# Designing a minibinder against a Selenomonas montiformis adenylyltransferase/cytidyltransferase

The target is an adenylyltransferase/cytidyltransferase family protein from Selenomonas montiformis, or possibly one domain of it.

Target sequence: MKISDVVAKHKKYHVGYIAGVFDLFHIGHLNMFKRAKEQCEYLIVGVVPDEDVIASKHTEPFVPFDERIEMVRSCRYVDEAVRIPVGYGDTDVAWRSLHFDVQFSGSDYEHDPVWLRKKEWLEERGSTMVFFPYTQSTSSTKLKKLIAERLI

The site spans the target's N-terminal helix, neighbouring strands and loops, and the helix around Ser97. The 83-residue binder meets it mainly through its first helix, with support from its third.

Starting design: MKFKYKNGENAKIQIRIKKIRIKIELKIAKELLKIAESEKQKEQAKEAIKKLKKYKKGVDKGKVKFKDLKKLFRKFIKNFLKN

The predicted pose of the binder on its target:
């Protein structure tokens, strides 16, 4: 066994982080966790509580926090689910608390200047951000779009 | 805009994350010790294991910082690959 074999047995990052609301949990959420877990040894998923969703999005989530976090915690790819009292997207606040090596985000944000500045901020501190490649998968947006198209 | 937890949860979470990092790094250091080819590599792996075990004991006492833990492992890997 060579050194390269030892390195190949271990994932690129030690601690990974995803933040989100995870309302109306679906396969797209699960695939996001799966892809993240392929790249990190320990995956932390932060779940936004109801009051912060209401404050930031001006609407209640469909599923209450206690159920949303339990769905997330139950996924085989999630090592730890935590409550996030700040709005999701506060990368600097989350990093100062969790010290993750990588934050994973969906491709919807890959070209968003705000998220790219968050990536730069992490890289200045020895961490990074990875945007998942564009894929054809189920998501709340795709599901809503499909429903709208079929009701016309 | 603060990442707040109730009743010291932040400190508990940070301790848990530090312990997980140490567990991962100990596993890697022990695997590298098994395949070490030179006496220098063996010594470096044994020293890293010793320091990581010391950090493991100090985590609950608040004596281990993330920065120091990351620096230890990066230095170990760099030196091990060099020799």
């Amino acid at each position: 066994m060579k050194i390269s074999d030892v390195v190949a047995k271990h994932k690129k990052y030690h601690v990974g982080y995803i933040a989100g609301v995870f309302d109306l949990f679906h396969i797209g959420h699960l695939n996001m966790f799966k892809r993240a877990k392929e790249q990190c040894e320990y995956l932390i998923v932060g779940v936004v509580p109801d009051e912060d969703v209401i404050a930031s999005k001006h609407t209640e989530p469909f599923v209450p926090f206690d159920e949303r976090i339990e769905m997330v915690r139950s996924c085989r790819y999630v090592d730890e689910a935590v409550r996030i009292p700040v709005g999701y997207g506060d990368t600097d606040v989350a990093w100062r608390s969790l010290h993750f090596d990588v934050q994973f985000s969906g491709s919807d944000y890959e070209h968003d200047p705000v998220w790219l500045r968050k990536k730069e901020w992490l890289e200045e501190r020895g961490s990074t951000m990875v945007f998942f490649p564009y894929t054809q998968s189920t998501s709340s947006t795709k599901l809503k779009k499909l429903i709208a198209e079929r009701l016309i | 805009m603060k990442f707040k937890y109730k009743n010291g949860e932040n400190a508990k979470i940070q301790i848990r994350i530090k312990k997980i990092r140490i567990k991962i790094e100990l596993k890697i250091a022990k695997e590298l010790l098994k395949i070490a080819e030179s006496e220098k590599q063996k010594e470096q792996a044994k020293e890293a294991i010793k320091k990581l075990k010391k950090y493991k004991k100090g985590v609950d006492k608040g004596k281990v910082k993330f920065k120091d833990l990351k620096k230890l492992f990066r230095k170990f890997i760099k030196n091990f690959l060099k020799n």

All structures and binding effects here are computed predictions, not measurements. Each round modifies the current lead, the best design so far.

## Round 1: Phe73Tyr

When Phe73Tyr is introduced into the starting design, predicted binding improves. Both rings pack from the third helix against target His14, while binder Glu25 loses its contact with that histidine. A more polar side chain may suit this spot, though no new hydrogen bond appears. The variant becomes the current lead.

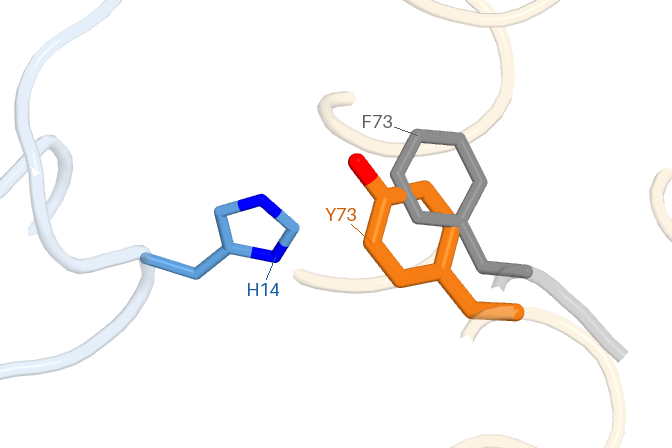
Phe73Tyr beside target His14, with the old side chain gray, the new one orange and target residues blue. Only one of the repeated predictions is pictured each time, with dashes for its possible hydrogen bonds; the text counts only contacts that most of the models share.

## Round 2: Tyr73Asn

Following Tyr73Asn, the modelled complex shows essentially unchanged binding. Asparagine only grazes target His14, and a few contacts rearrange elsewhere. Since it matches tyrosine, polarity may matter more here than ring packing. Tyr73 stays.

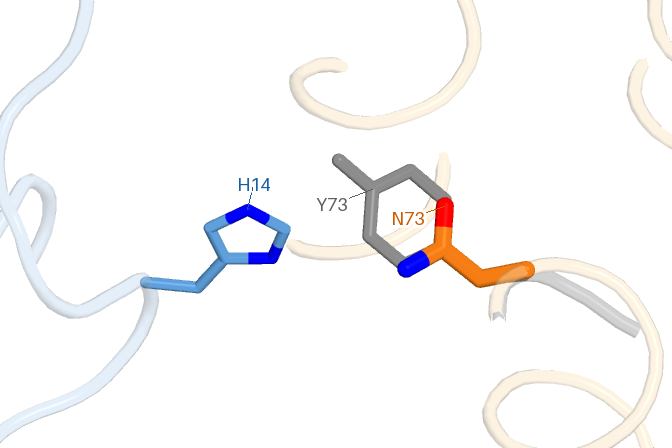
Tyr73Asn beside target His14.

## Round 3: Lys4Ser

With Lys4Ser, the binder is predicted to grip the target about as well as before. Near the start of the first helix, Lys4 makes a backbone hydrogen bond to target Arg83, whereas serine has no lasting contact. That bond seems dispensable. The current lead is unchanged.

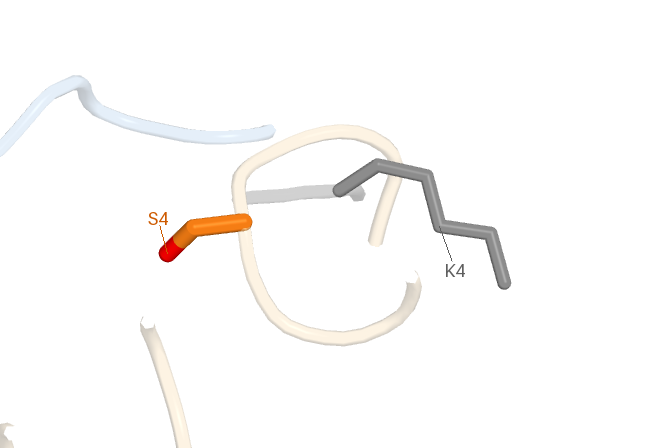
Lys4Ser, with the old binder overlaid on the new pose and no target residue close enough to draw.

## Round 4: Lys4Ile and Leu81Ile

The Lys4Ile and Leu81Ile variant, modelled with the target, is seemingly no different as a binder. Ile4 trades the bond to target Arg83 for packing on target Pro85. In the third helix, Ile81 loses leucine's contact with target Ile3. The effects may be small or may cancel, and neither substitution is kept.

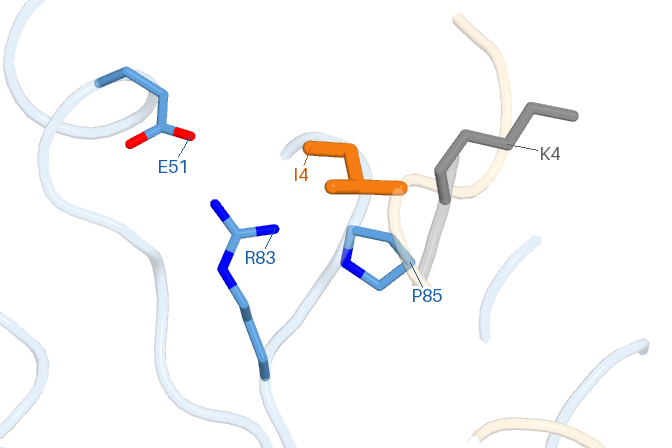
Lys4Ile with target Glu51, Arg83 and Pro85.

## Round 5: Ile24Tyr

After Ile24Tyr, predicted affinity holds. Midway along the first helix, tyrosine preserves the packing on target His14 and Glu41 and adds a hydrogen bond to the Glu41 backbone. Binder Arg21 loses its bond to the target's His99 backbone, possibly offsetting the gain. Ile24 stays.

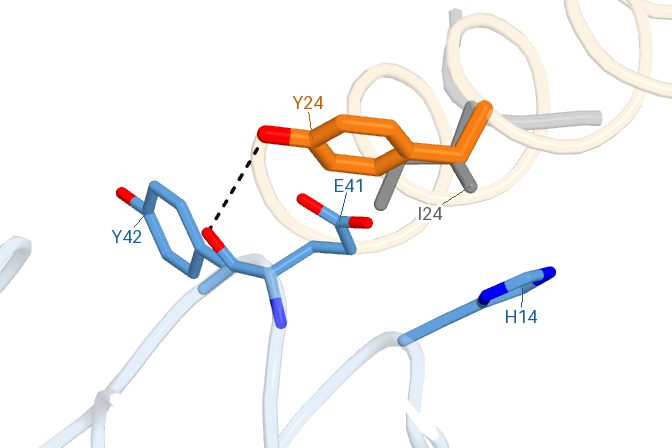
Ile24Tyr with target His14, Glu41 and Tyr42.

## Round 6: Ile24Ala

When Ile24Ala is introduced into the current lead, computed binding declines. Alanine loses target Glu41 and scarcely reaches His14. Together with the tyrosine result, this suggests that the position needs enough bulk to span both residues. The substitution is dropped.

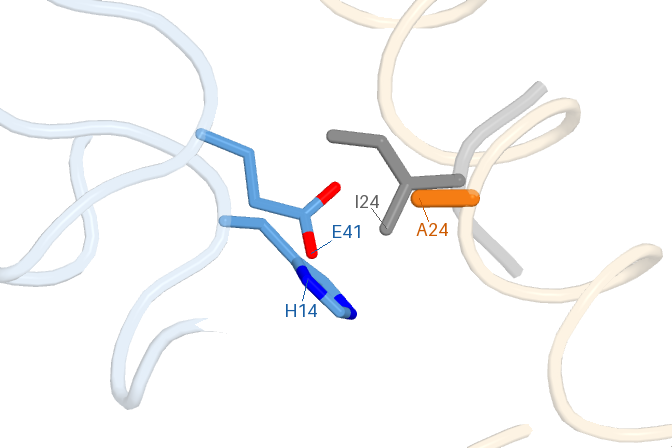
Ile24Ala with target His14 and Glu41.

## Round 7: Ile13Phe and Glu31Tyr

Following Ile13Phe and Glu31Tyr, both in the first helix, the modelled complex shows severely impaired binding. Position 13 moves from target Val82 to Leu98. Tyr31 packs on target Lys9, giving up glutamate's packing on Val6 and His10 and its hydrogen bond to His10.

The pose shifts, and binder Ile17 and Lys27 lose contact with target Leu98 and His10, respectively. Either new ring could be responsible, and neither is kept.

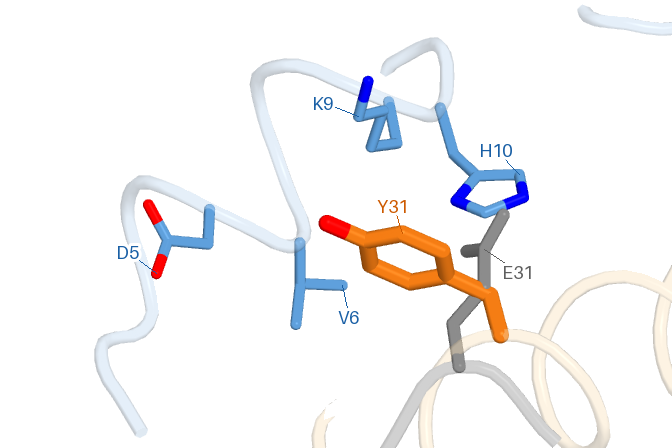
Glu31Tyr with target Asp5, Val6, Lys9 and His10.

## Round 8: Lys4Glu and Glu31Ala

With Lys4Glu and Glu31Ala, the binder is expected to grip the target less well. Glu4 loses the bond to target Arg83. Ala31 still touches target Val6, but both it and binder Lys27 lose His10. Earlier changes at position 4 are tolerated, so removing Glu31 is the likelier cause, though it is not tested alone. Both substitutions are dropped.

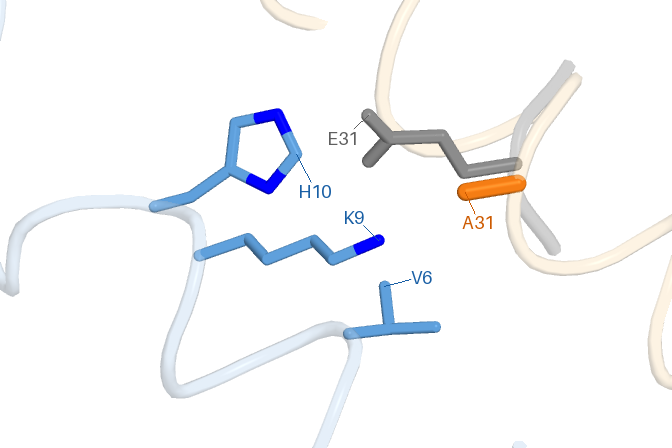
Glu31Ala with target Val6, Lys9 and His10.

## Round 9: Ile13Leu and Ile35Val

The Ile13Leu and Ile35Val variant, modelled in complex, is seemingly a stronger binder. Leu13 packs on target Leu98 in place of Val82, while the smaller Val35 retains isoleucine's contacts with target Met1, Lys2, Ile3 and Val6. Binder Gln14 gains a hydrogen bond to the target's Arg96 backbone.

The first helix may sit better with these side chains, but their contributions cannot be separated. Both enter the current lead.

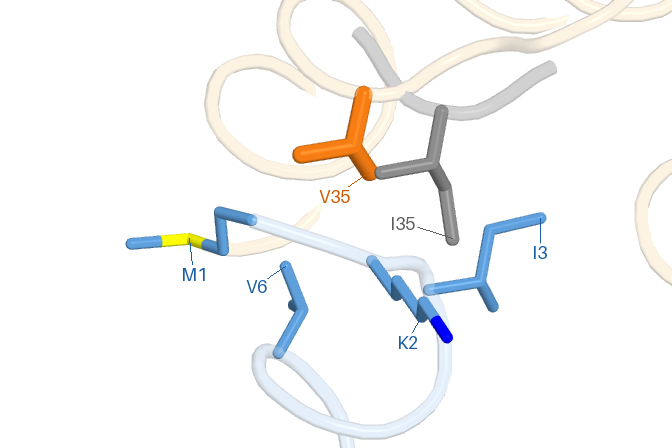
Ile35Val with target Met1, Lys2, Ile3 and Val6.

## Round 10: Phe3Trp and Phe66Leu

As a result of Phe3Trp and Phe66Leu, predicted affinity decreases. Binder Phe3 lies against target Pro49, Arg83, Ile84 and Pro85, whereas tryptophan finds no stable contact. In the third helix, Leu66 still packs on target His99. Either the lost patch or the smaller side chain at 66 could contribute. Neither substitution is kept.

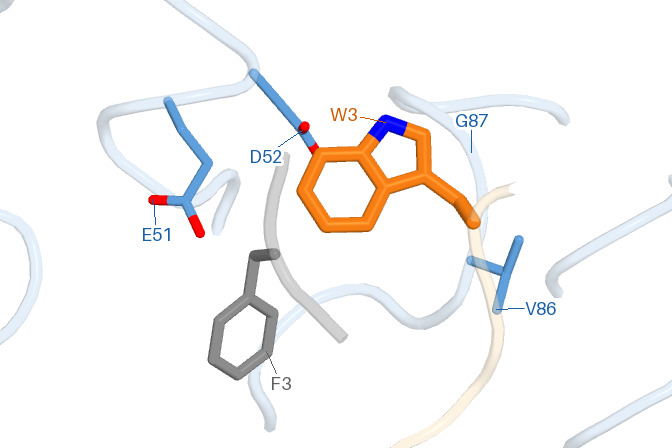
Phe3Trp near target Glu51, Asp52, Val86 and Gly87, with the old binder overlaid on the new pose.

## Round 11: Phe3Tyr and Val35Leu

When Phe3Tyr and Val35Leu are introduced, modelled binding declines. Tyr3 keeps only target Pro85 from the phenylalanine's patch, and Leu35 loses target Lys2. Leucine may fit the target's N-terminus less well than beta-branched valine or isoleucine, but the pairing leaves this uncertain. The current lead stands.

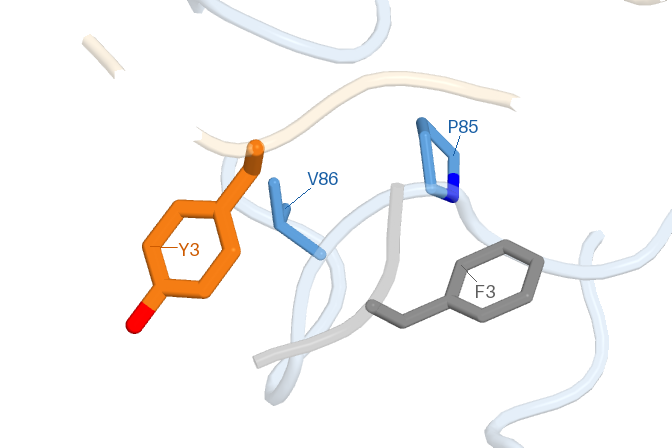
Phe3Tyr near target Pro85 and Val86, with the old binder overlaid on the new pose.

## Round 12: Met1Gln

Following Met1Gln, the complex shows much the same predicted binding. Neither side chain at the binder's N-terminal loop engages the target consistently, which probably explains the indifference. Met1 stays.

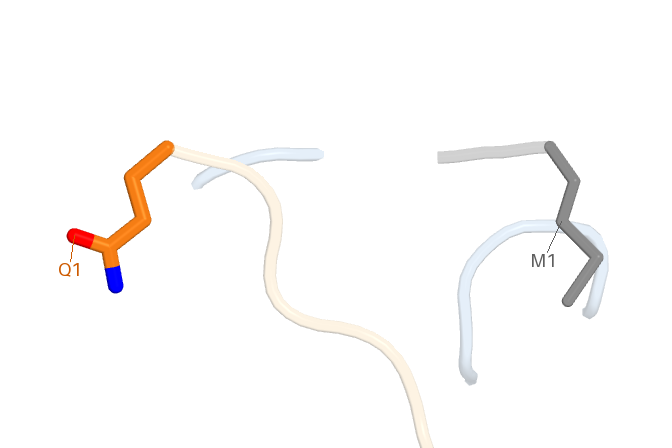
Met1Gln, with the old binder overlaid on the new pose and no target residue close enough to draw.

## Round 13: Leu13Ile and Glu31Tyr

With Leu13Ile and Glu31Tyr, the binder is predicted to grip the target far worse. Ile13 only brushes target Ser97 and Leu98. Tyr31 hardly meets the target, losing glutamate's salt bridge to Lys9, hydrogen bond to His10 and packing on Val6.

Both designs containing Tyr31 suffer large drops, suggesting that a bulky, neutral ring cannot replace this carboxylate, although both also alter position 13. Neither substitution is kept.

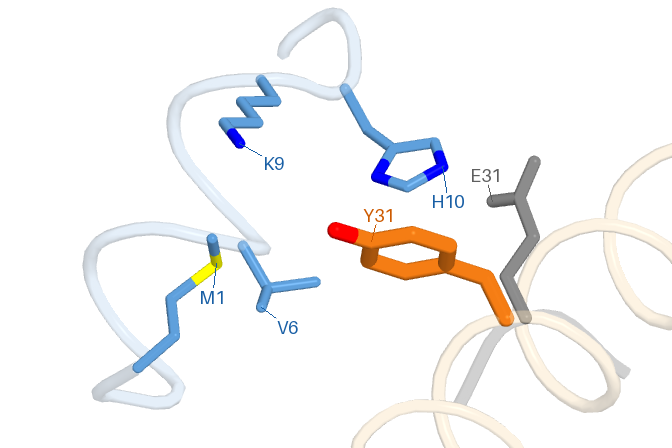
Glu31Tyr with target Met1, Val6, Lys9 and His10.

## Round 14: Ile20Ala

The modelled Ile20Ala variant is seemingly a stronger binder. Alanine still packs on target Tyr42, and binder Leu13 gains contact with target Glu80. Binder Phe3 and Gln14 lose target Arg83 and Arg96, respectively. A methyl group may let the first helix settle more comfortably against the strands, though the contacts alone do not establish this. Ala20 joins the current lead.

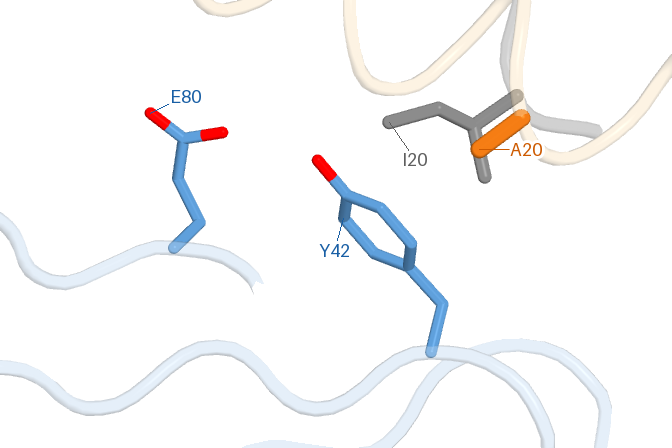
Ile20Ala with target Tyr42 and Glu80.

## Round 15: Ile17Trp

As a result of Ile17Trp, computed affinity falls sharply. Tryptophan keeps isoleucine's packing on target Ile44 and Leu98 and also reaches Tyr42, Glu80 and Val82. However, binder Leu13, Arg21 and Lys70 lose contacts with target Glu80, Val15 and His99, respectively. The large ring probably crowds its neighbours out of position, so wider contact need not mean a better fit. Ile17 stays.

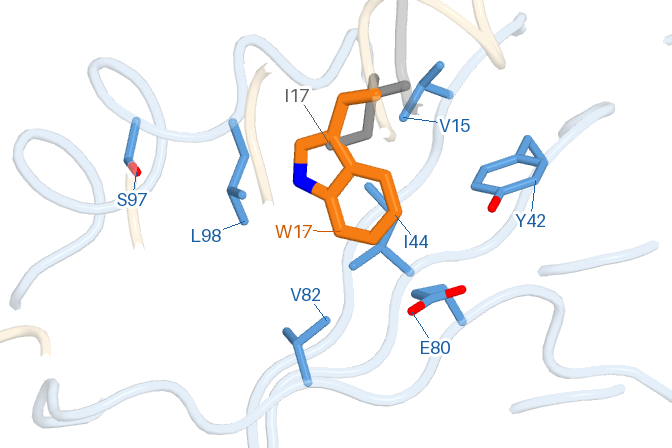
Ile17Trp with target Val15, Tyr42, Ile44, Glu80, Val82, Ser97 and Leu98.

## Round 16: Met1Gln and Phe3Leu

When Met1Gln and Phe3Leu are introduced, predicted binding holds steady. Neither position has a persistent target contact before or after, so the Phe3 packing of earlier leads appears inessential in this one. Neither substitution is kept.

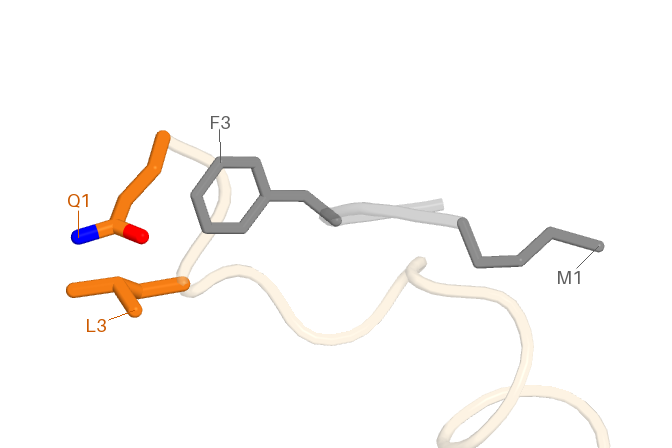
Phe3Leu and Met1Gln, with the old binder overlaid on the new pose and no target residue close enough to draw.

## The final design

The best design is the round 14 lead, carrying Ile13Leu, Ile20Ala, Ile35Val and Phe73Tyr. It is predicted to bind far better than the starting design, and its interface is modelled with confidence.

Final sequence: MKFKYKNGENAKLQIRIKKARIKIELKIAKELLKVAESEKQKEQAKEAIKKLKKYKKGVDKGKVKFKDLKKLYRKFIKNFLKN

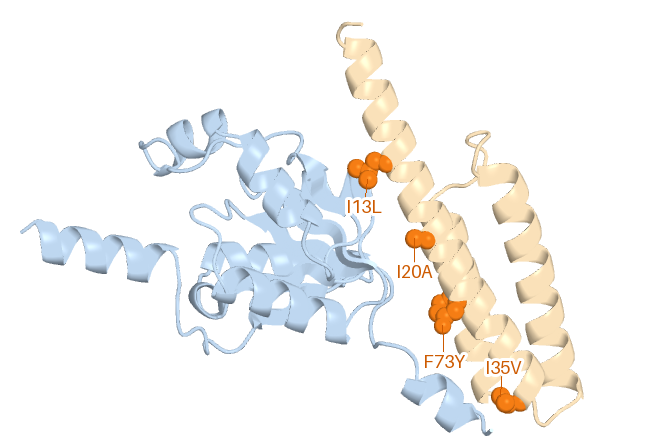
The final complex, with the target pale blue, the binder pale orange and side chains that differ from the start as orange spheres.

## What the target wants from a binder

The predictions favor a long helix with closely fitted hydrophobic side chains. Binder Leu13 and Ile17 cover the patch around target Val82, Leu98 and Ile44. Position 20 does better small against target Tyr42, whereas position 24 needs bulk to reach target His14 and Glu41. Val35 meets the target's N-terminus, though its benefit is seen only together with Leu13.

Polar contacts flank this packing. Binder Glu31 pairs with target Lys9 and His10, and every design replacing it fares worse, always alongside another substitution. Binder Arg16 and Arg21 form salt bridges with target Glu80 and Asp101, and binder Asn10 and Gln14 hydrogen-bond to target Ser97, although these positions are never varied. On the third helix, the models prefer polar tyrosine or asparagine at 73, beside target His14. The binder's N-terminus contributes no steady contact in the final design.

The predictions argue against tryptophan at 17, alanine at 24 and, less directly, tyrosine or alanine at 31.